# Side-chain substitutions in a minibinder against ribosomal protein uS8

Target, small ribosomal subunit protein uS8 from the Parcubacteria group (possibly a single domain of it): MDPIANFLNKLKMASFTCKESFVFPASRLTLSIAEALVKYGYVKAAGKKGKKGRYIEVTLLYKNKEPKVNNVKRVSLLSKRIYRGAKDMRPVRDGFGTAIISTPKGILSDMEARTQKVGGEVLFEIW

Starting binder, 65 residues: SEEERAIRKLLDFINDYAQNNGLSLLTYEEVREKYLRAKEEHKDEGLSPKEIMSAAYDAYVDANQ

A model of the two together, with the target as the first chain:
Amino acid sequence: MDPIANFLNKLKMASFTCKESFVFPASRLTLSIAEALVKYGYVKAAGKKGKKGRYIEVTLLYKNKEPKVNNVKRVSLLSKRIYRGAKDMRPVRDGFGTAIISTPKGILSDMEARTQKVGGEVLFEIW
Amino acid sequence: SEEERAIRKLLDFINDYAQNNGLSLLTYEEVREKYLRAKEEHKDEGLSPKEIMSAAYDAYVDANQ
């Protein structure tokens, strides 16, 4: 089971169907990813929801009735992890998208990872 | 048609899930049948093709967890 891929599929479906929000089982990993997506402007809000914080709720971001998230591509798989050094970061969608990287300094965008001179595991690309 | 587009998207979503979770991929006809089942189950709710697609996807995921 790949919980990152499952989370990303939920995000993609919610975006395609123009939902206001979706919920997903909470984990430290999925919450950290959702918070990074807020930080980098792909979703509007993310936080714990439900009794005892068993779920996260992610609120989608729309501009001019169009979703901010158009698509997501899972890059690193549990069976084969993909790593990139800071200097090996390539633009996603000619610079209009973002790679989300797991680094020693936390979950960062490709741009921030390059700025902080850290590499890491490329979790997914989003645009 | 809007309905055909929804079924094709559902195929993409289901098979992405199946691949990521080690499940057998579904054919177009199998996915279409799941869509039509969801359409019938929600027939009194006035759902759009996209909403029916979302319901069918959720049912598939629930059945395979």

The site is mostly helical, running from target Ala5 to Thr17, with loop residues at either end. Target Met13 and Phe16 form a hydrophobic patch, Asn6 and Asn9 offer amide groups, and Lys10, Lys12 and Lys19 supply positive charge.

On binder helix 1, Lys9 rests against target Phe16, Phe13 against target Lys12 and Met13, Tyr17 against target Asn6, and Asn20 against target Ala5. Asp16 pairs with target Lys12, and Asn21 hydrogen-bonds to target Asn6. On binder helix 3, Lys50, Met53 and Tyr57 cover the hydrophobic patch, Ser54 hydrogen-bonds to target Lys19, and Asp58 pairs with target Lys10.

Every structure and verdict here reflects a model's prediction of the interface, and none is an experimental measurement. Each mutant is made from and compared with the baseline, the best binder so far.

## 1. Asn20Phe and Met53Arg

This pair is predicted to be severely damaging. In the baseline, Asn20 touches target Ala5 and Met53 lies against target Met13 and Phe16, whereas the mutant cannot be placed reliably on the target. A charged arginine on the hydrophobic patch is a plausible cause, although the two substitutions are not separated.

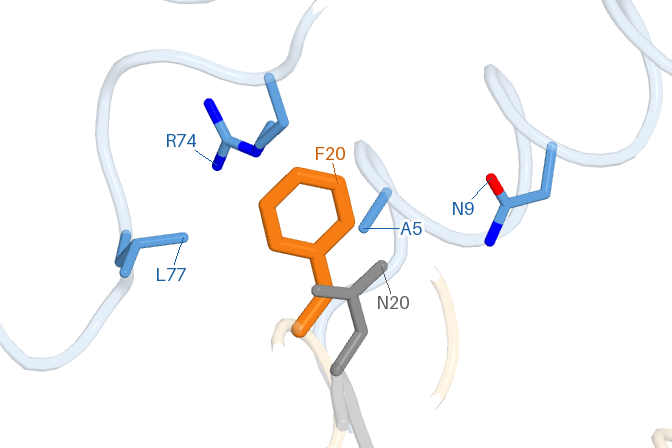
Asn20Phe, with the old side chain in gray, the new one in orange, and target Ala5, Asn9, Arg74 and Leu77 in blue. The close-ups each come from a single predicted structure, whose polar contacts are dashed; a bond that most other predictions lack is treated as absent in the text.

## 2. Asp58Ala

Asp58Ala is inferior by the score. Alanine removes the helix 3 carboxylate that forms a salt bridge with target Lys10, and the binder's position becomes uncertain. This suggests that the charge pair helps hold the helix in register. The starting design remains the baseline.

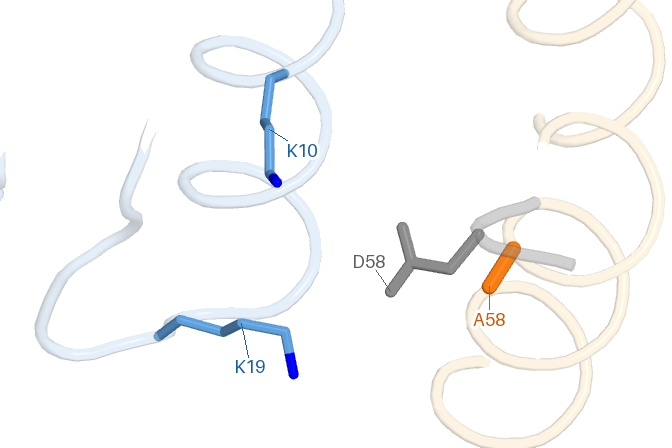
Asp58Ala, shown with target Lys10 and Lys19.

## 3. Glu51Asp

Glu51Asp is predicted to be advantageous and becomes the baseline. Glu51, on helix 3, has no consistent partner, while Asp51 forms a salt bridge with target Lys19. Binder Ser54 gives up its hydrogen bond to that lysine and settles against target Met13. The charge is unchanged, so the gain probably comes from geometry: a shorter, less flexible side chain may hold the carboxylate where the lysine can meet it.

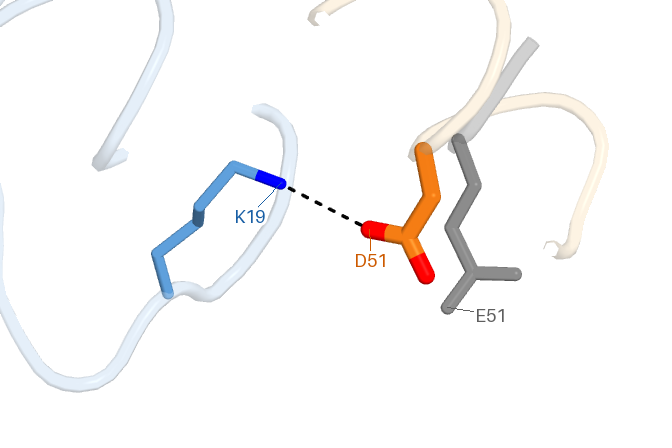
Glu51Asp beside target Lys19.

## 4. Ser54Arg

By the score, Ser54Arg is inferior to the new baseline. Serine touches only target Met13, while arginine extends across target Met13, Thr17 and Lys19 and hydrogen-bonds to the threonine. It also brings positive charge close to target Lys19. The Asp51 salt bridge disappears, as does the contact of binder Lys50 with target Thr17. The disturbed electrostatics appear to outweigh the added contact, and serine stays.

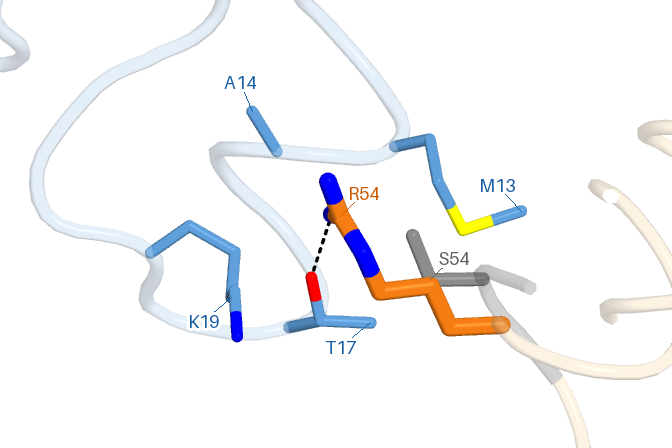
Ser54Arg with target Met13, Ala14, Thr17 and Lys19.

## 5. Asp51Gly and Met53Gln

Together these substitutions are predicted to be damaging. The baseline links Asp51 to target Lys19 and Met53 to target Met13 and Phe16, but no dependable arrangement emerges for the mutant. Glycine removes the charge and tends to loosen a helix, while glutamine puts a polar amide on a nonpolar surface. Either could account for the decline.

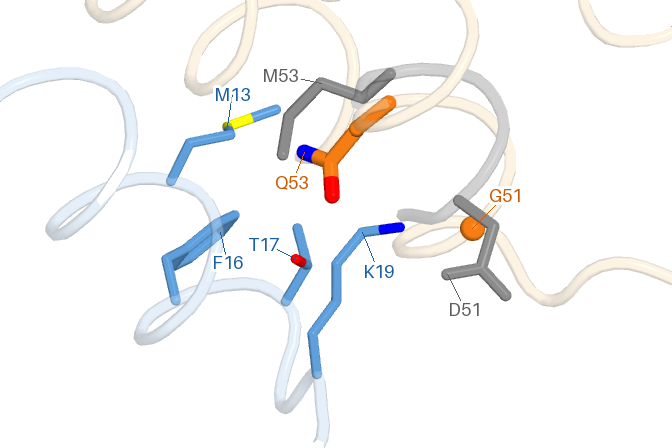
Met53Gln and Asp51Gly with target Met13, Phe16, Thr17 and Lys19.

## 6. Asn20Tyr and Asp51Glu

This mutant is predicted to be tolerated, finishing about level with the baseline. Tyr20 keeps the contact with target Ala5 and also reaches target Arg74 and Leu77. Returning to Glu51 forfeits the salt bridge with target Lys19. Since aspartate was preferable in mutant 3, the broader tyrosine contact may be compensating for that loss. Neither substitution is carried forward.

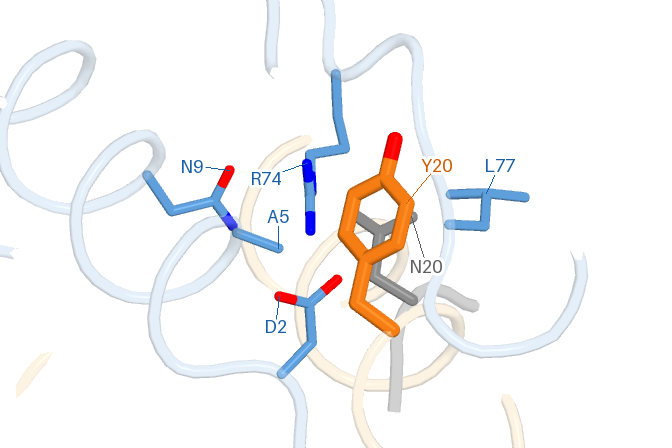
Asn20Tyr among target Asp2, Ala5, Asn9, Arg74 and Leu77.

## 7. Tyr17Gln and Met53Tyr

The double mutant is far inferior by the score. Tyr17 normally leans on target Asn6, and Met53 on target Met13 and Phe16. With both replaced, the modelled complex is too uncertain to assign contacts. Glutamine lacks the broad face of a ring, and a rigid tyrosine may fit poorly where flexible methionine sat, but the blame cannot be divided.

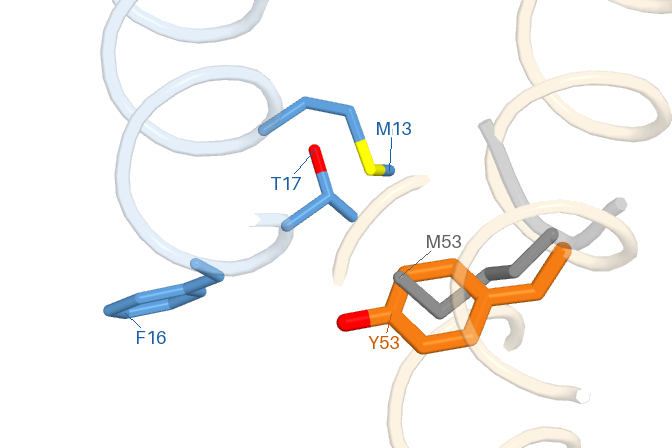
Met53Tyr with target Met13, Phe16 and Thr17.

## 8. Lys9Arg and Asp58Lys

These substitutions are predicted to be strongly damaging. Lys9 lies against target Phe16 and Asp58 pairs with target Lys10 in the baseline, while the mutant finds no well-defined placement. Reversing the charge opposite that lysine is the likelier cause, since merely removing it was unfavorable in mutant 2. A contribution from Arg9 remains possible.

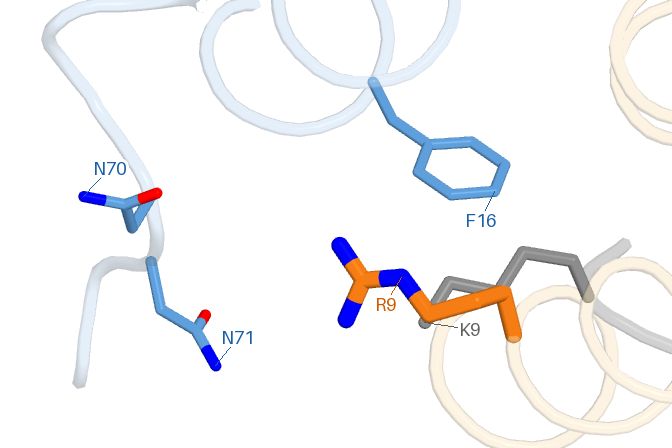
Lys9Arg with target Phe16, Asn70 and Asn71.

## 9. Asn21His

Asn21His comes out inferior by the score. The helix 1 asparagine hydrogen-bonds to target Asn6, whereas histidine touches target Met1 instead. Binder Tyr17 also loses its contact with target Asn6. Touching a probably mobile chain end seems a poor exchange for these interactions with the target helix, and Asn21 is retained.

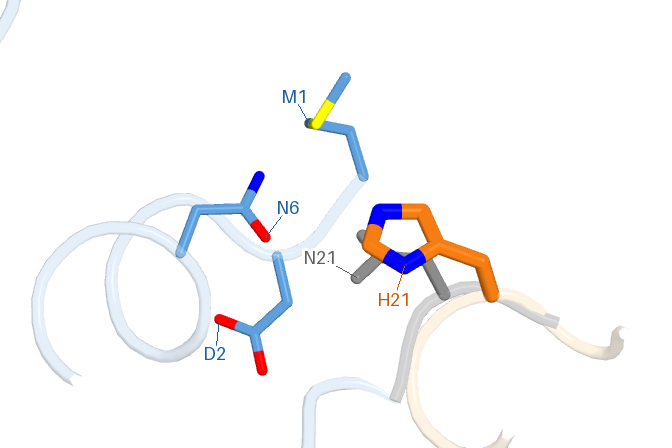
Asn21His near target Met1, Asp2 and Asn6.

## 10. Asp16Gln

Asp16Gln is superior by the score and joins Asp51 in the baseline. Although Asp16 formed a salt bridge in the starting model, by this stage it only grazes target Asn9 and Lys12. The longer, neutral glutamine sits against target Asn9.

Helix 1 gains hydrogen bonds elsewhere too. Binder Phe13 makes a backbone hydrogen bond to target Asn9, and Asn20 bonds to the backbones of target Asp2 and Ala5. On helix 3, Ser54 leaves target Met13. The benefit may therefore come from a better seating of helix 1 as a whole.

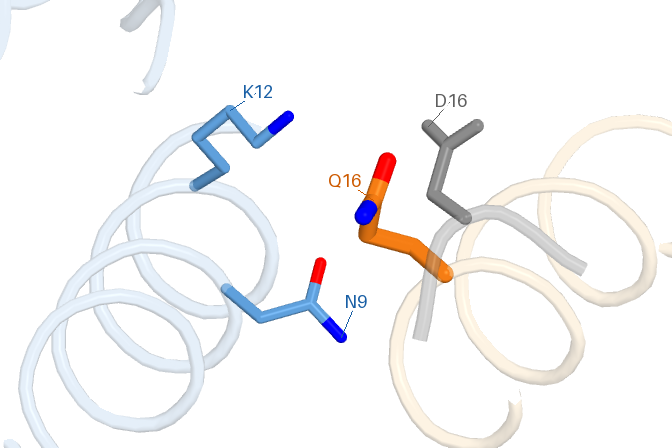
Asp16Gln with target Asn9 and Lys12.

## 11. Gln16Phe

Gln16Phe is predicted to be highly damaging. The ring keeps the contact with target Asn9 and adds target Ala5 and Arg74, but binder Asn20 loses its hydrogen bond to the backbone of target Ala5. A bulky nonpolar group may disturb this polar region, though the contacts alone hardly explain so large a drop. Glutamine stays.

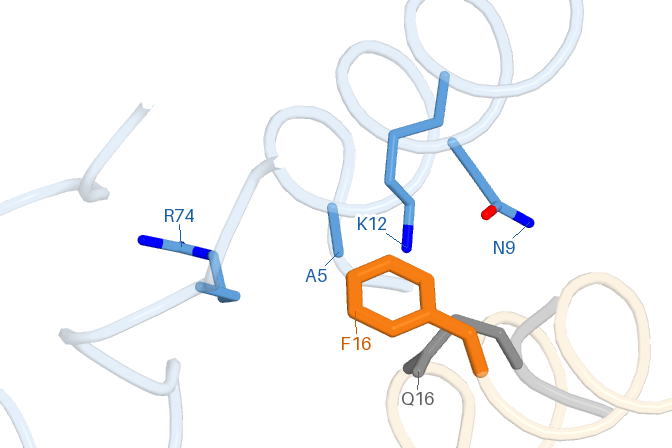
Gln16Phe with target Ala5, Asn9, Lys12 and Arg74.

## 12. Asn20Arg and Tyr57Gln

By the score, this pair is greatly inferior. In the baseline, Asn20 hydrogen-bonds with target Asp2, Ala5 and Asn6, while Tyr57 bonds to target Asn9 and covers target Met13. The mutant has no trustworthy binding geometry. Arginine may be too long for the close polar network, and glutamine cannot supply an aromatic surface, so both are suspects.

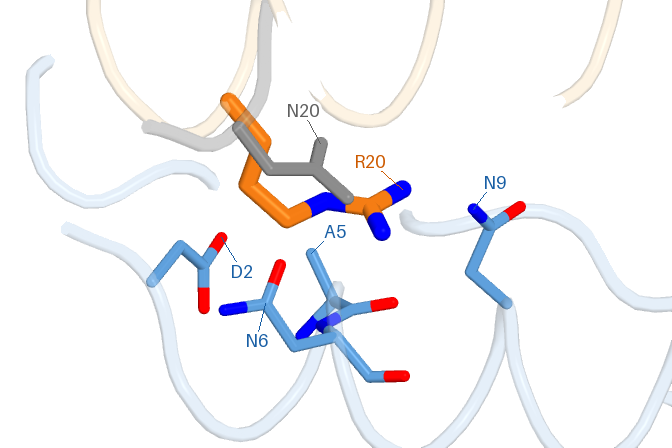
Asn20Arg, overlaid on the earlier design's pose, with target Asp2, Ala5, Asn6 and Asn9.

## 13. Tyr17Phe

Tyr17Phe, which removes only a hydroxyl, is predicted to be damaging. The ring still meets target Asn6, but binder Asn20 loses its bonds to the backbones of target Asp2 and Ala5. No target hydrogen bond is assigned to the hydroxyl itself, so its role may be indirect, perhaps in positioning this end of helix 1.

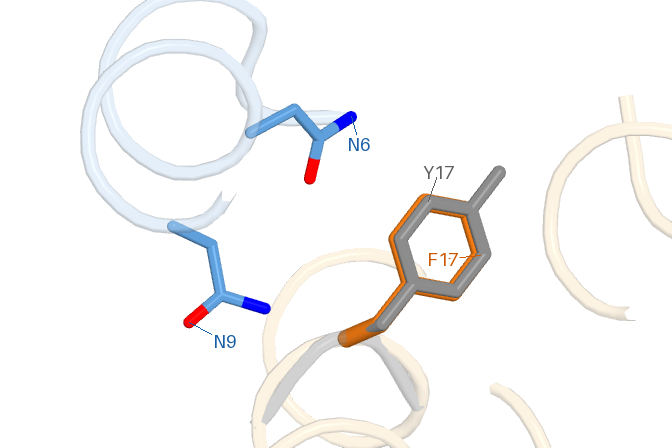
Tyr17Phe beside target Asn6 and Asn9.

## 14. Asn20Arg and Met53Ser

This combination is far inferior to the baseline by the score. It replaces both the asparagine that engages target Asp2, Ala5 and Asn6 and the methionine on target Met13 and Phe16, leaving the complex unresolved. Serine is probably too small and polar to cover the patch. Arg20 again accompanies a large loss, but again it is not tested alone.

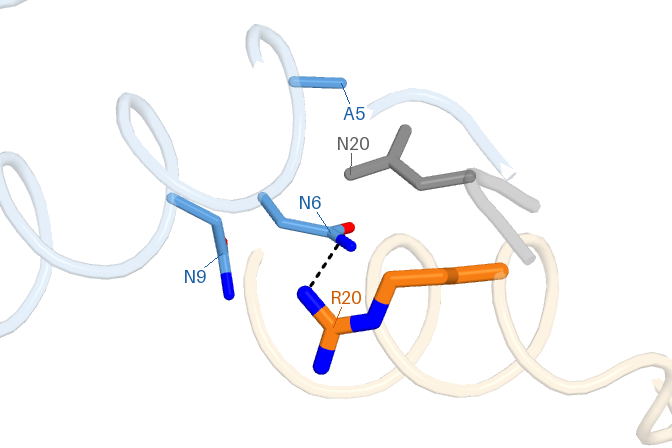
Asn20Arg with target Ala5, Asn6 and Asn9.

## 15. Lys9Ile and Pro49Leu

The pair is predicted to be advantageous, and both substitutions enter the baseline. Ile9 contacts target Phe16 as lysine did, now with a wholly nonpolar side chain. Position 49, on helix 3, has no persistent target contact as either proline or leucine. Binder Ser54 gains contact with target Thr17, while Met53 loses target Met13.

Isoleucine may suit the aromatic ring better, or replacing proline may adjust helix 3. Neither can take the credit alone.

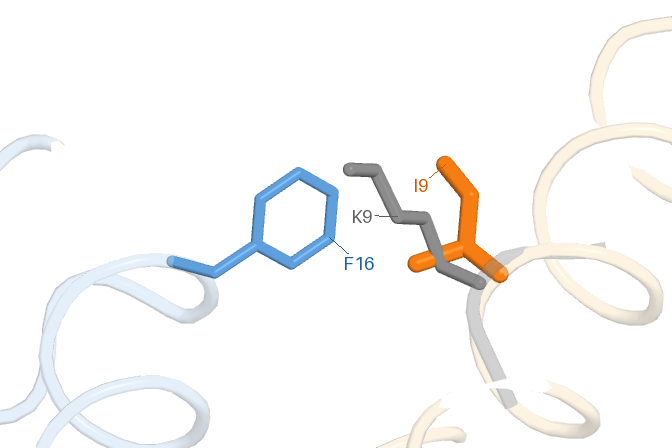
Lys9Ile next to target Phe16.

## 16. Asn20Glu and Tyr57Ala

This mutant is predicted to be severely damaging. Asn20 engages target Asp2, Ala5 and Asn6 in the baseline, and Tyr57 spans target Asn9 and Met13. After substitution, the binder's orientation is unclear. Glutamate could be repelled by target Asp2, and alanine removes both the ring and the hydroxyl at position 57. Their separate effects are unknown.

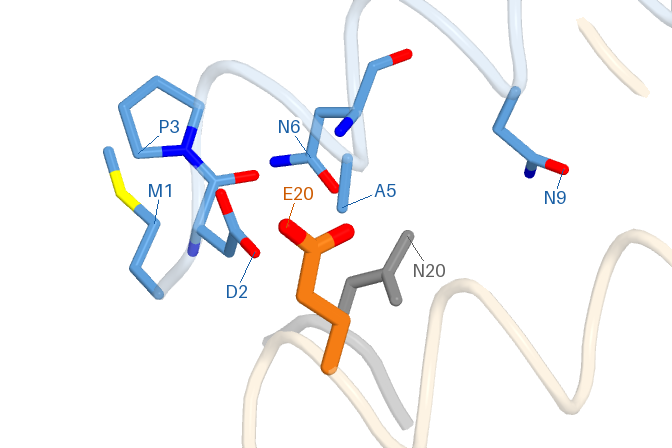
Asn20Glu, superimposed on the earlier design's pose, with target Met1, Asp2, Pro3, Ala5, Asn6 and Asn9.

## 17. Ser24Pro and Glu33Ala

These substitutions are predicted to be tolerated, with essentially no change. Binder position 24 lies in a loop and position 33 in helix 2, and neither holds a lasting contact with the target before or after. Their location away from the interface probably explains the neutral result. The baseline is kept.

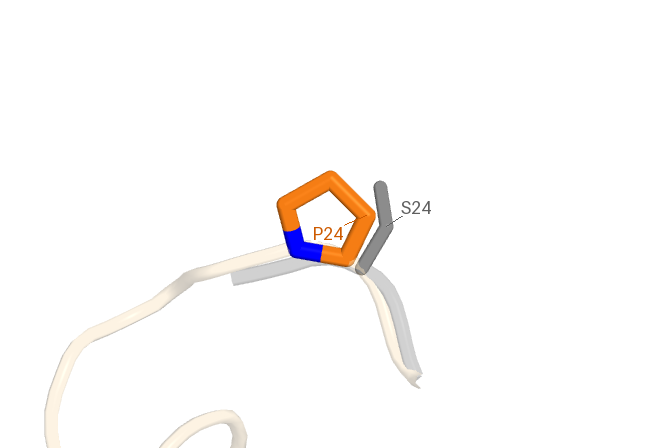
Ser24Pro, with no target residue near enough to draw.

## The resulting design

Mutant 15 is the best design overall and is far superior to the start by the score. It carries Lys9Ile, Asp16Gln, Pro49Leu and Glu51Asp, and its interface is predicted with confidence.

Final binder: SEEERAIRILLDFINQYAQNNGLSLLTYEEVREKYLRAKEEHKDEGLSLKDIMSAAYDAYVDANQ

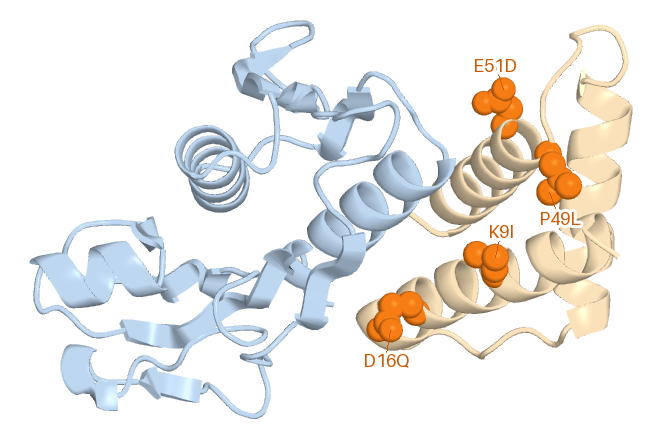
The final complex, with the target in pale blue, the binder in pale orange, and side chains that differ from the start as orange spheres.

## What this target wants from a binder

The predictions favor nonpolar cover for target Met13 and Phe16, supplied by binder Ile9, Phe13, Met53 and Tyr57, with Lys50 also bonding to the backbone of target Phe16. Every mutant that replaces Met53 or Tyr57 fares worse, although each carries a second substitution. Binder Phe13 and Lys50 are never varied, so their importance is inferred from contacts alone.

Around target Asp2, Ala5, Asn6 and Asn9, the predictions favor neutral polar side chains on the binder: Gln16, Tyr17, Asn20 and Asn21. Phenylalanine at 16 or 17 and histidine at 21 are each unfavorable. Position 20 appears to accept tyrosine, while phenylalanine, arginine and glutamate there occur only in strongly disfavored pairs.

Opposite target Lys10 and Lys19, the predictions favor binder Asp58 and Asp51, with aspartate preferred to glutamate at 51 and serine to arginine at 54. They argue against removing these acids, bringing positive charge near those lysines, or enlarging a side chain at the expense of an existing salt bridge or hydrogen bond without a compensating gain.